# Nanobody variants against cytochrome c oxidase assembly factor 5

Target, cytochrome c oxidase assembly factor 5 from Platyhelminthes (possibly one domain of it): MFDSKYRGICEDQKVELLLCLIKSDCCQKLRKIPRDCLKEENFPRECTIARHNFDRCRAEILDKRTRLRGKRFESD

Starting nanobody (VHH): QLQLVESGGGLVQAGGSMRLSCAASRNIIDYAMGWHRQAPGKQRELVAKIFAEIIDYADSVKGRFTISRDNTKNTVYLQMNSLKVEDTAVYYCAAEHIIFPTDYWGQGTQVTVSS

Structure prediction before any mutation:
């Protein structure tokens, strides 16, 4: 069933990226695993938005963890 | 930490069948699971790999070997039919994380095919 229950930090973005990679020619025709398809030479261009969303989510979590420790970095 | 333990190897006559099992110590849903083999004096080669519905076989075993997985038992199987003497090797179970560069290997199980 499709529902909106919480599955973990960045899990929705991870799943979306994995599904995109699995459907791509990299996985379907070349029989590579998603990890190998994340390499620049193999990366399917149709998955660019999903990858950006995943990377952005992970970057935001790292920033929140830094703020919670009470320290600030000079610039973004 | 993911530990992999192979079982089911042994001695079998040519033309026979054998089923290898690989038990994982943890959930394997995020891993591509595979079997590799290394014969004496040869380089290690991929035999079969499974991830989701995607399966890849070495040309030398297509139609004779079948890989499958049971995620509820954290176990991967290799059914080997129509065995040939050239299938004699140590068979290794491997787990490759589907996103991160993390790999795990079992200790191997010997398969010996006699004529």
């Amino acid at each position: 069933m499709f529902d909106s229950k919480y599955r973990g930090i960045c899990e929705d973005q991870k799943v979306e990226l994995l599904l995109c990679l699995i459907k791509s020619d990299c996985c379907q025709k070349l029989r590579k695993i998603p990890r190998d398809c994340l390499k620049e030479e193999n990366f399917p261009r149709e998955c660019t938005i999903a990858r950006h969303n995943f990377d952005r989510c992970r970057a935001e979590i790292l920033d929140k963890r830094t703020r919670l420790r009470g320290k600030r970095f000079e610039s973004d | 930490q993911l530990q992999l333990v192979e079982s089911g190897g042994g001695l079998v006559q040519a033309g026979g069948s054998m089923r290898l099992s690989c038990a994982a110590s943890r959930n394997i849903i995020d891993y591509a699971m595979g079997w590799h083999r290394q014969a004496p004096g040869k380089q290690r080669e991929l035999v079969a790999k499974i991830f989701a519905e995607i399966i890849d076989y070495a040309d030398s075993v297509k139609g004779r070997f079948t890989i499958s997985r049971d995620n509820t038992k954290n176990t991967v199987y290799l059914q080997m039919n129509s065995l040939k003497v050239e299938d004699t090797a140590v068979y290794y179970c491997a787990a490759e994380h589907i996103i991160f560069p993390t790999d795990y290997w079992g200790q191997g199980t010997q398969v010996t095919v006699s004529s």

Residues are numbered sequentially along each chain, without an antibody numbering scheme. Every complex described here is a computed model, and every binding outcome is a prediction from such models rather than a measurement.

The site combines a hydrophobic surface, including target L18, I22, C27, I33 and P34, with the basic target residues K14, R31, K32, R35 and R58. It is mostly helical, with R31 to I33 lying in a loop.

In the starting design, binder A32 in CDR1 rests on target I33, while F51, I54 and D56 in CDR2 together cover target I22, C27, R31 and P34. CDR3 lies against target K14, L18, I33 and P34 and holds target R35 through backbone hydrogen bonds and salt bridges. Each variant is made from, and compared with, the best design so far, called the reference. The starting design is the first reference.

## 1. Position 32

Mutating A to F at position 32 gives a variant predicted to bind much more weakly. The CDR1 alanine sets its methyl group against target I33, whereas with phenylalanine the binder cannot be placed reliably on the target. A ring probably needs more room than this spot offers, and alanine stays.

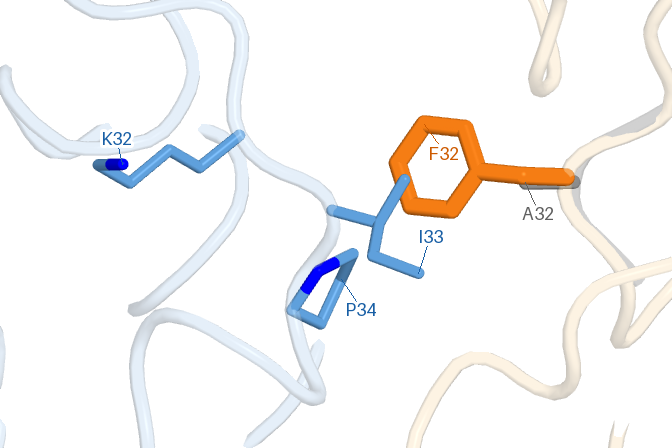
A to F at position 32, overlaid on the reference pose near target K32, I33 and P34, with the old side chain gray, the new one orange and target residues blue. In every panel, a dashed line is a polar contact in that particular model; the description keeps to bonds found in a majority of the models.

## 2. Position 97

With H to E at position 97, the nanobody is predicted to bind far more weakly, so histidine is retained. In the reference, the backbone of this CDR3 residue hydrogen-bonds to target R35; the variant has no dependable bound arrangement. Glutamate has the same backbone atoms, so that contact does not explain the loss. A nearby arginine is evidently no guarantee that an acid will help.

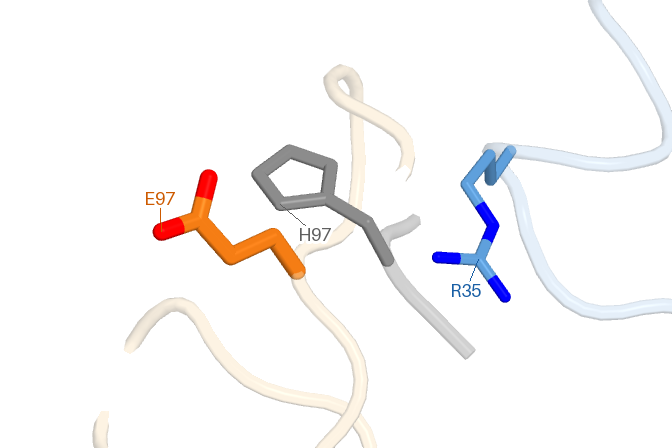
H to E at position 97, shown with target R35.

## 3. Position 98

The variant carrying I to E at position 98 is predicted to bind much more weakly and is set aside. Binder I98 in CDR3 touches target L18 and P34 and shares a backbone-to-backbone hydrogen bond with target R35. With glutamate, no convincing complex forms, plausibly because burying a charge against these nonpolar residues is costly.

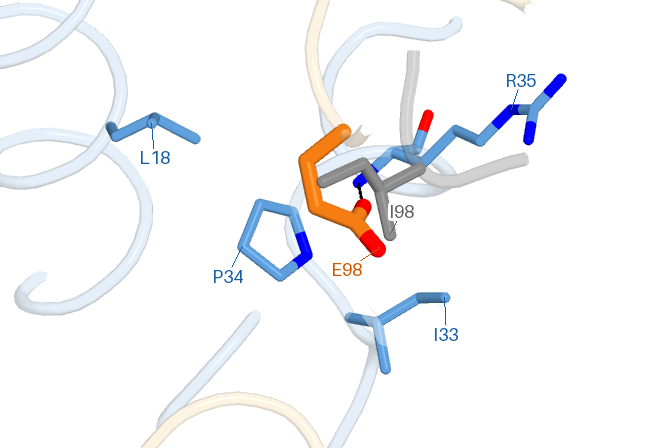
I to E at position 98, beside target L18, I33, P34 and R35.

## 4. Positions 54 and 103

Combining I to T at position 54 with D to T at position 103 yields a design predicted to bind far more weakly. In the reference, I54 in CDR2 lies against target C27 and R31, and D103 in CDR3 forms a salt bridge with target R35. The variant's placement is uncertain. Reduced hydrophobic surface, the missing negative charge or both could be responsible, and neither mutation is kept.

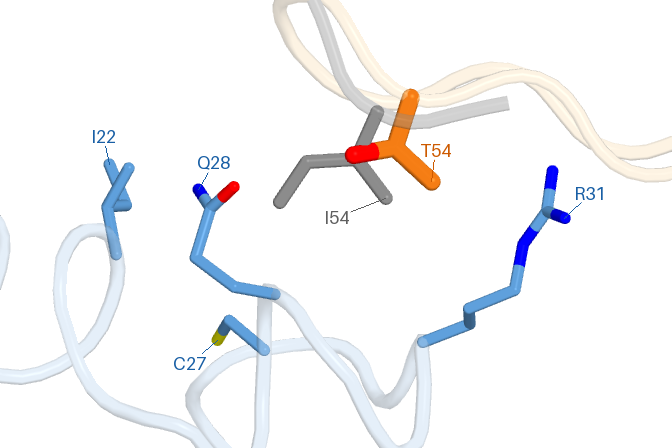
I to T at position 54, with target I22, C27, Q28 and R31.

## 5. Position 99

After mutation of I to L at position 99, the binder is predicted to bind more tightly, and this variant becomes the reference. Both side chains reach from CDR3 to target K14 and L18. New contacts appear elsewhere: binder I29 with target M1, binder F51 with target R31, and binder I54 with target Q28. Leucine branches farther from the backbone than isoleucine, which may let the nanobody settle more closely while keeping the same hydrophobic character.

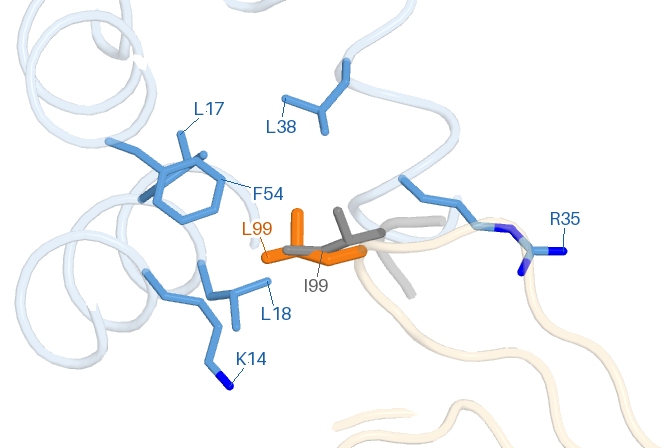
I to L at position 99, among target K14, L17, L18, R35, L38 and F54.

## 6. Position 51

Changing F to Y at position 51 produces a variant predicted to bind much more weakly. In the current reference, this CDR2 ring nestles among target C27, R31, K32, I33 and P34. Tyrosine adds only a hydroxyl, yet leaves the binder without a well-defined position on the target. The pocket may lack either the space or a hydrogen-bonding partner for that group. Phenylalanine remains.

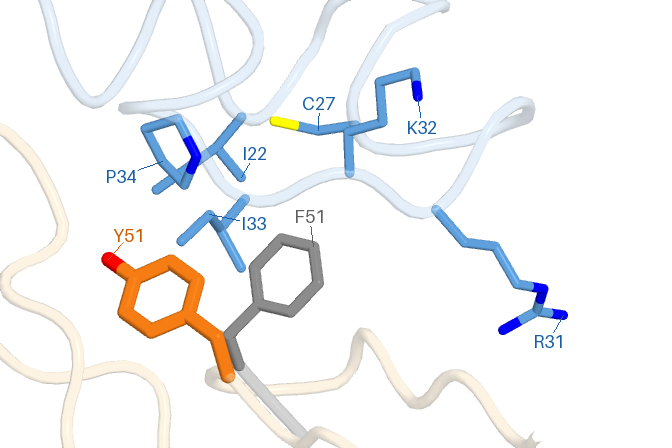
F to Y at position 51, with target I22, C27 and R31 to P34.

## 7. Position 51

With F to M at position 51, the design is predicted to bind far more weakly, leaving the reference unchanged. Methionine still meets target C27, I33 and P34 but no longer reaches R31 or K32, and binder A32 loses contact with target I33. Hydrophobicity alone seems insufficient here, as a thin, flexible chain covers less of the target loop than a flat ring.

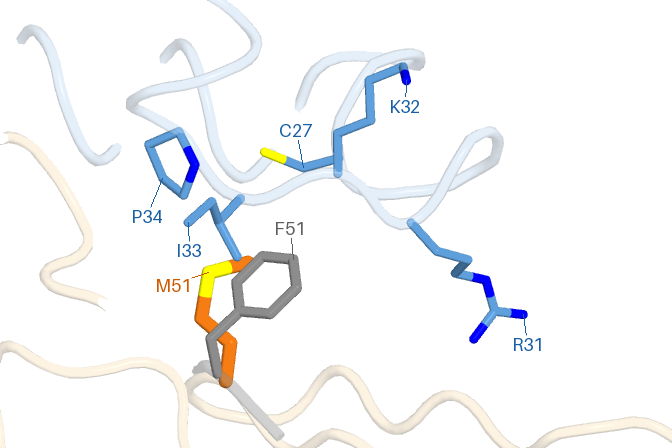
F to M at position 51, near target C27 and R31 to P34.

## 8. Positions 98 and 99

A variant pairing I to Y at position 98 with L to K at position 99 is predicted to bind much more weakly and is dropped. The reference residues together cover target K14, L18 and P34, while the variant gives no trustworthy complex. Tyrosine may be too bulky, and lysine may be repelled by target K14, but their effects cannot be separated.

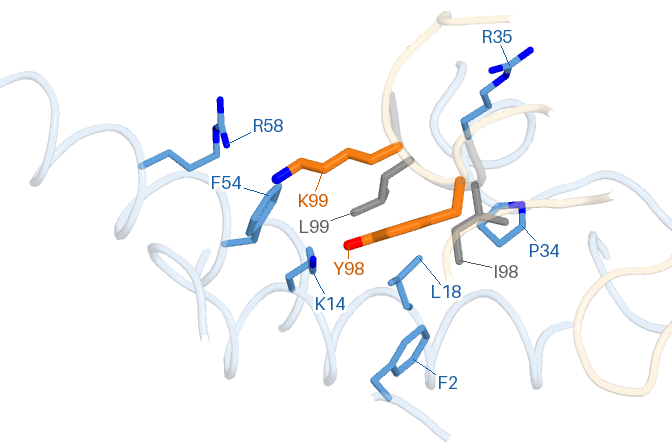
I to Y at position 98 and L to K at position 99, overlaid on the reference pose near target K14, L18, P34 and R35.

## 9. Positions 96 and 102

With E to L at position 96 and T to S at position 102, both in CDR3, the nanobody is predicted to bind more tightly. Both mutations enter the reference.

Binder E96 touches target I33 and R35 and forms a salt bridge with the latter; leucine keeps only the I33 contact. Position 102 merely grazes target R35 before and after. Elsewhere, binder K49 gains a hydrogen bond to the backbone of target R31, and binder I29 leaves target M1. The salt bridge thus appears dispensable, perhaps because binder D103 also pairs with R35, although neither mutation can be credited alone.

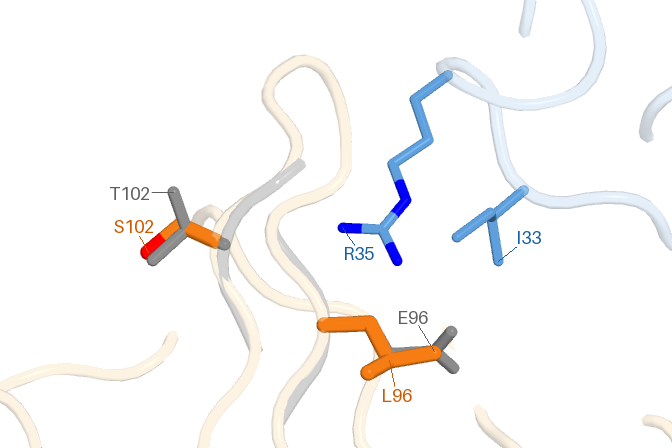
E to L at position 96 and T to S at position 102, with target I33 and R35.

## 10. Position 101

The mutation P to Q at position 101 gives a binder predicted to bind far more weakly. The proline only brushes target R35, so its contacts do not explain why the variant lacks a reliable binding mode. Because proline restricts the backbone, it may hold CDR3 in the shape its neighbours need. It is retained.

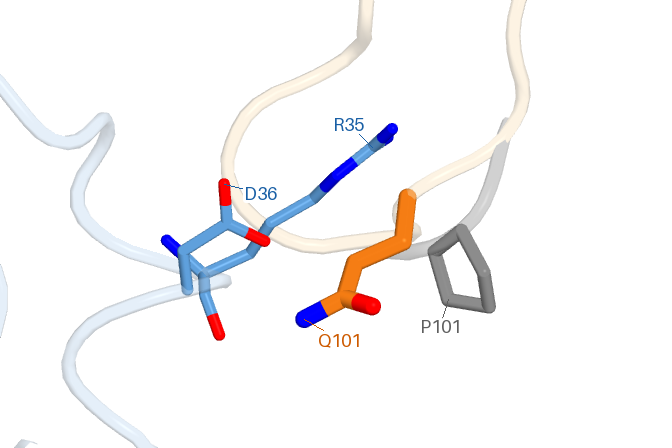
P to Q at position 101, overlaid on the reference pose beside target R35 and D36.

## 11. Position 56

Carrying D to T at position 56, the variant is predicted to bind more weakly and is not adopted. The CDR2 aspartate lies against target R31, which threonine hardly reaches. Removing a negative charge beside this arginine probably costs electrostatic attraction as well as contact.

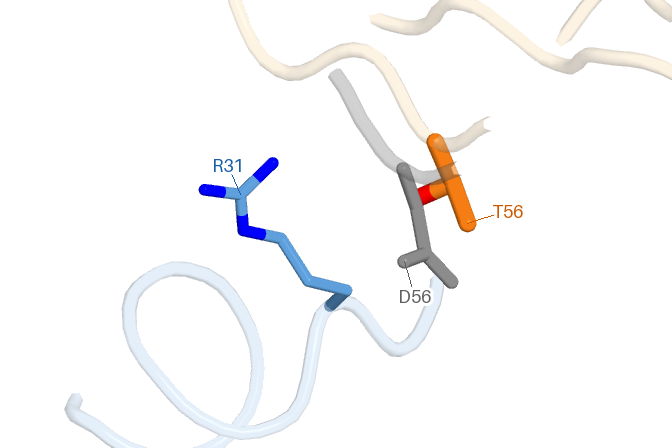
D to T at position 56, shown with target R31.

## 12. Position 51

The mutation F to M at position 51, now made alongside L96 and S102, again gives a design predicted to bind much more weakly. Methionine keeps target C27, I33 and P34 and gives up R31 and K32. A new contact between binder I29 and target F2 does not compensate. The preference for phenylalanine holds in both backgrounds, and the reference stands.

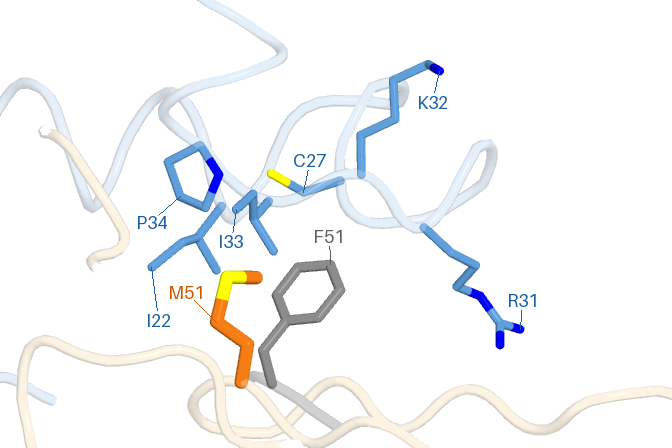
F to M at position 51, among target I22, C27 and R31 to P34.

## 13. Positions 51 and 100

When F to Q at position 51 is joined by F to Y at position 100, the binder is predicted to bind far more weakly. Glutamine hydrogen-bonds to the backbone of target K32 but retains packing only with I33. Binder A32 and A52 also part from target I33 and I22, respectively. In CDR3, position 100 keeps its backbone hydrogen bond to target R35. The lost packing points toward position 51, though a contribution from the tyrosine cannot be excluded. Neither mutation is carried forward.

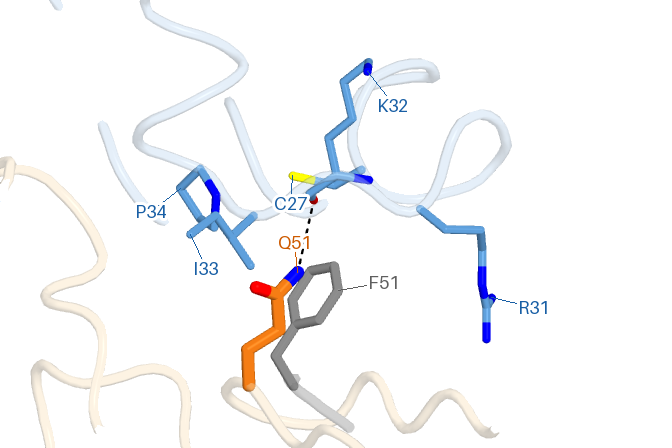
F to Q at position 51, with target C27 and R31 to P34.

## 14. Position 96

With L to A at position 96, the variant is predicted to bind about as tightly as the reference, which keeps leucine. Leucine rests on target I33, whereas alanine only skims I33 and R35. That packing therefore seems to add little. Any benefit from this position in variant 9 may owe more to removing glutamate than to adding leucine.

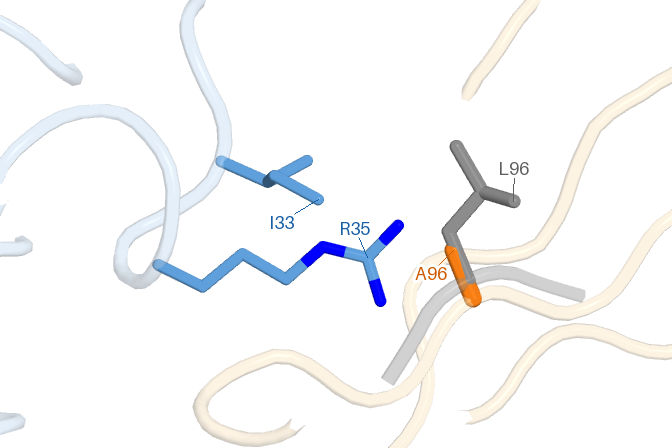
L to A at position 96, beside target I33 and R35.

## 15. Positions 55 and 102

Together, I to V at position 55 and S to G at position 102 leave predicted binding essentially unchanged, and the reference stays. Position 55 in CDR2 hydrogen-bonds to target R31 through its backbone, which valine does too. Position 102 remains at the fringe of target R35. Binder L99 loses its contact with target L18, without an evident net cost.

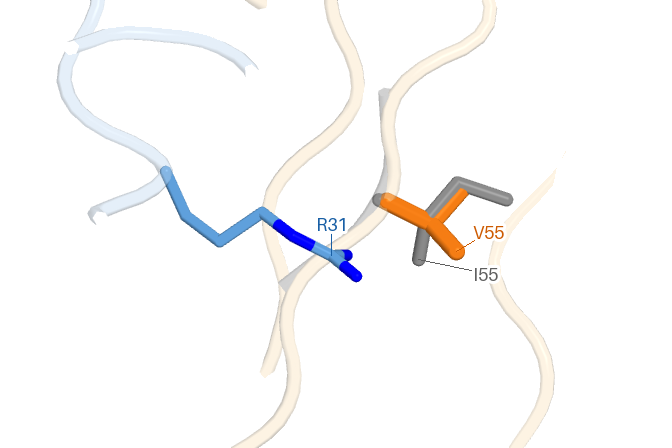
I to V at position 55, shown with target R31.

## 16. Position 98

The variant with I to L at position 98 is predicted to bind more tightly and becomes the reference. Leucine preserves the packing against target L18 and P34 and the backbone-to-backbone hydrogen bond with target R35. In CDR1, binder D30 gains a salt bridge with target K14. Since the local partners are the same, the gain may reflect a better-fitting hydrophobic shape, a small shift that allows the new salt bridge, or both.

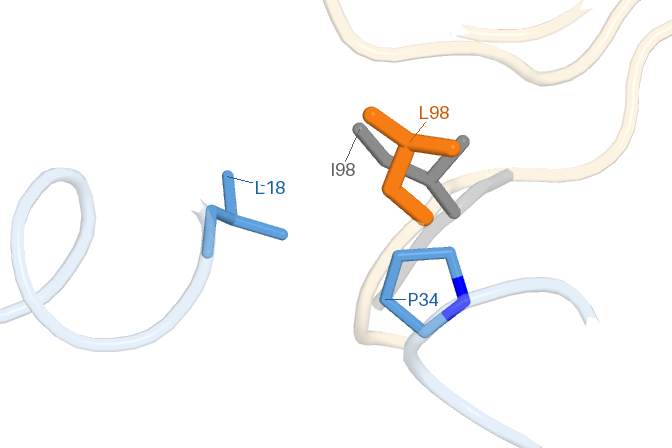
I to L at position 98, with target L18 and P34.

## 17. Position 32

Introduced into the updated reference, A to F at position 32 gives a design predicted to bind much more weakly. As in variant 1, alanine sits against target I33, and phenylalanine leaves the bound geometry unresolved. The intervening CDR3 mutations apparently make no room for a ring, so alanine is kept.

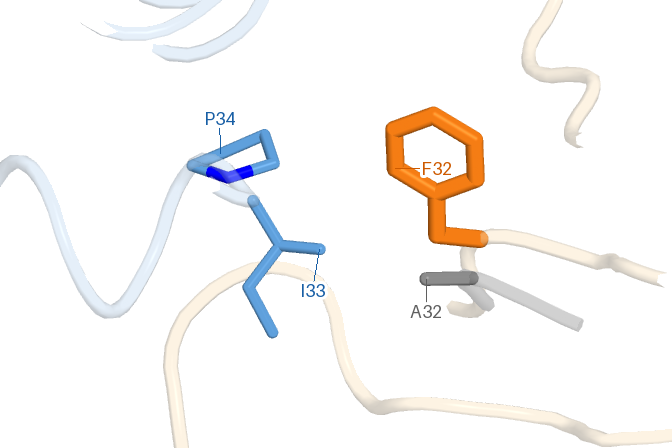
A to F at position 32, near target I33 and P34.

## 18. Position 30

After mutation of D to F at position 30, the nanobody is predicted to bind about as tightly as before. The salt bridge to target K14 gives way to packing against target F2 and L18, and binder I54 gains contact with target R31. The new packing may roughly repay the lost charge pair, or this position may contribute little either way. Aspartate stays in the reference.

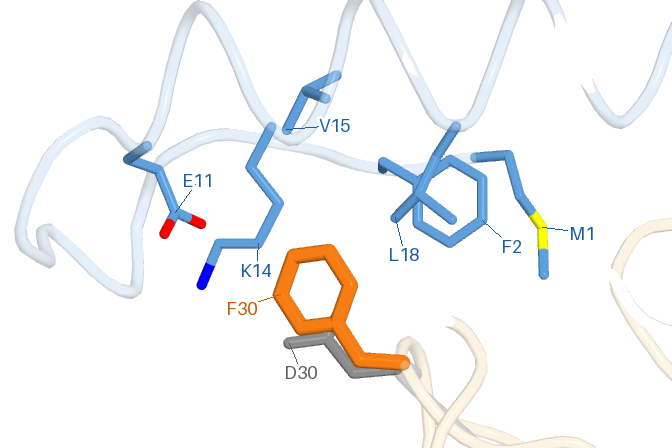
D to F at position 30, among target M1, F2, E11, K14, V15 and L18.

## 19. Positions 51 and 100

With F to L at position 51 and F to L at position 100, the variant is predicted to bind far more weakly and is set aside. Binder L51 holds target I33 and P34 but loses C27, R31 and K32. Binder L100 keeps the backbone hydrogen bond to target R35 but lacks the ring's contact with target R58. Binder A32 and A52 also lose target I33 and I22, respectively. Leucine seems to cover too little surface, although the cost cannot be divided between the two positions.

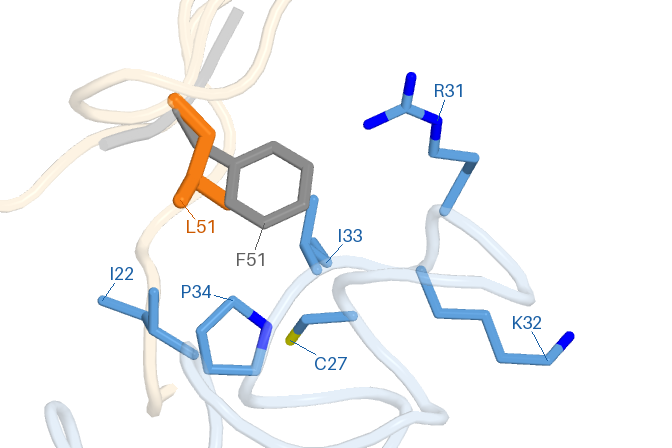
F to L at position 51, with target I22, C27 and R31 to P34.

## The final design

The best design overall is variant 16, which is predicted to bind much more tightly than the starting nanobody. It carries E to L at position 96, I to L at position 98, I to L at position 99 and T to S at position 102.

Final sequence: QLQLVESGGGLVQAGGSMRLSCAASRNIIDYAMGWHRQAPGKQRELVAKIFAEIIDYADSVKGRFTISRDNTKNTVYLQMNSLKVEDTAVYYCAALHLLFPSDYWGQGTQVTVSS

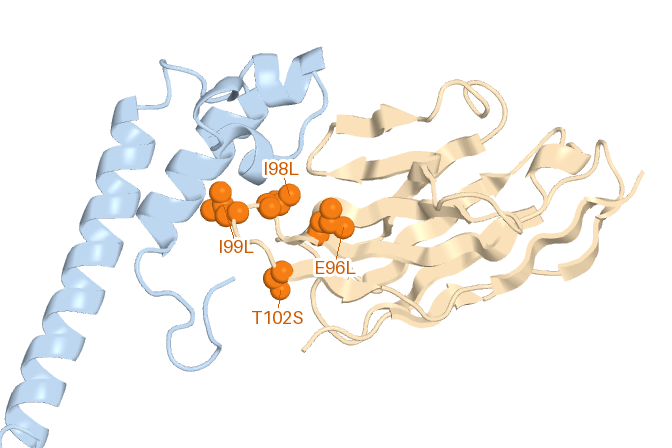
The whole final complex, with the target pale blue, the binder pale orange and side chains that differ from the start as orange spheres.

## What this target wants from a binder

The predictions favor closely fitted hydrophobic side chains in two areas. In CDR2, F51 spreads over target C27 and R31 to P34, with a small A32 from CDR1 nearby on target I33. In CDR3, leucine is preferred to isoleucine at both 98 and 99, which together cover target K14, L18 and P34.

Around this core, the favored design engages the target's arginines. Target R31 forms a salt bridge with binder D56 and hydrogen bonds with K49 and the I55 backbone. Target R35 is held by binder D103 and the backbones of H97, L98 and F100, in a loop that P101 may shape, while the F100 ring rests on target R58. Binder I54, F100 and D103 are reasonable to keep, though each is mutated only in a pair. There is more latitude at position 30 (aspartate or phenylalanine), at 96 (leucine or alanine) and, changed together, at 55 and 102.

The predictions argue against a bulky ring at 32, any of the tested replacements for F51, glutamate at 97 or 98, glutamine at 101 and threonine at 56. Although the site is rich in basic residues, acids appear useful only at particular positions, and not at the expense of hydrophobic fit.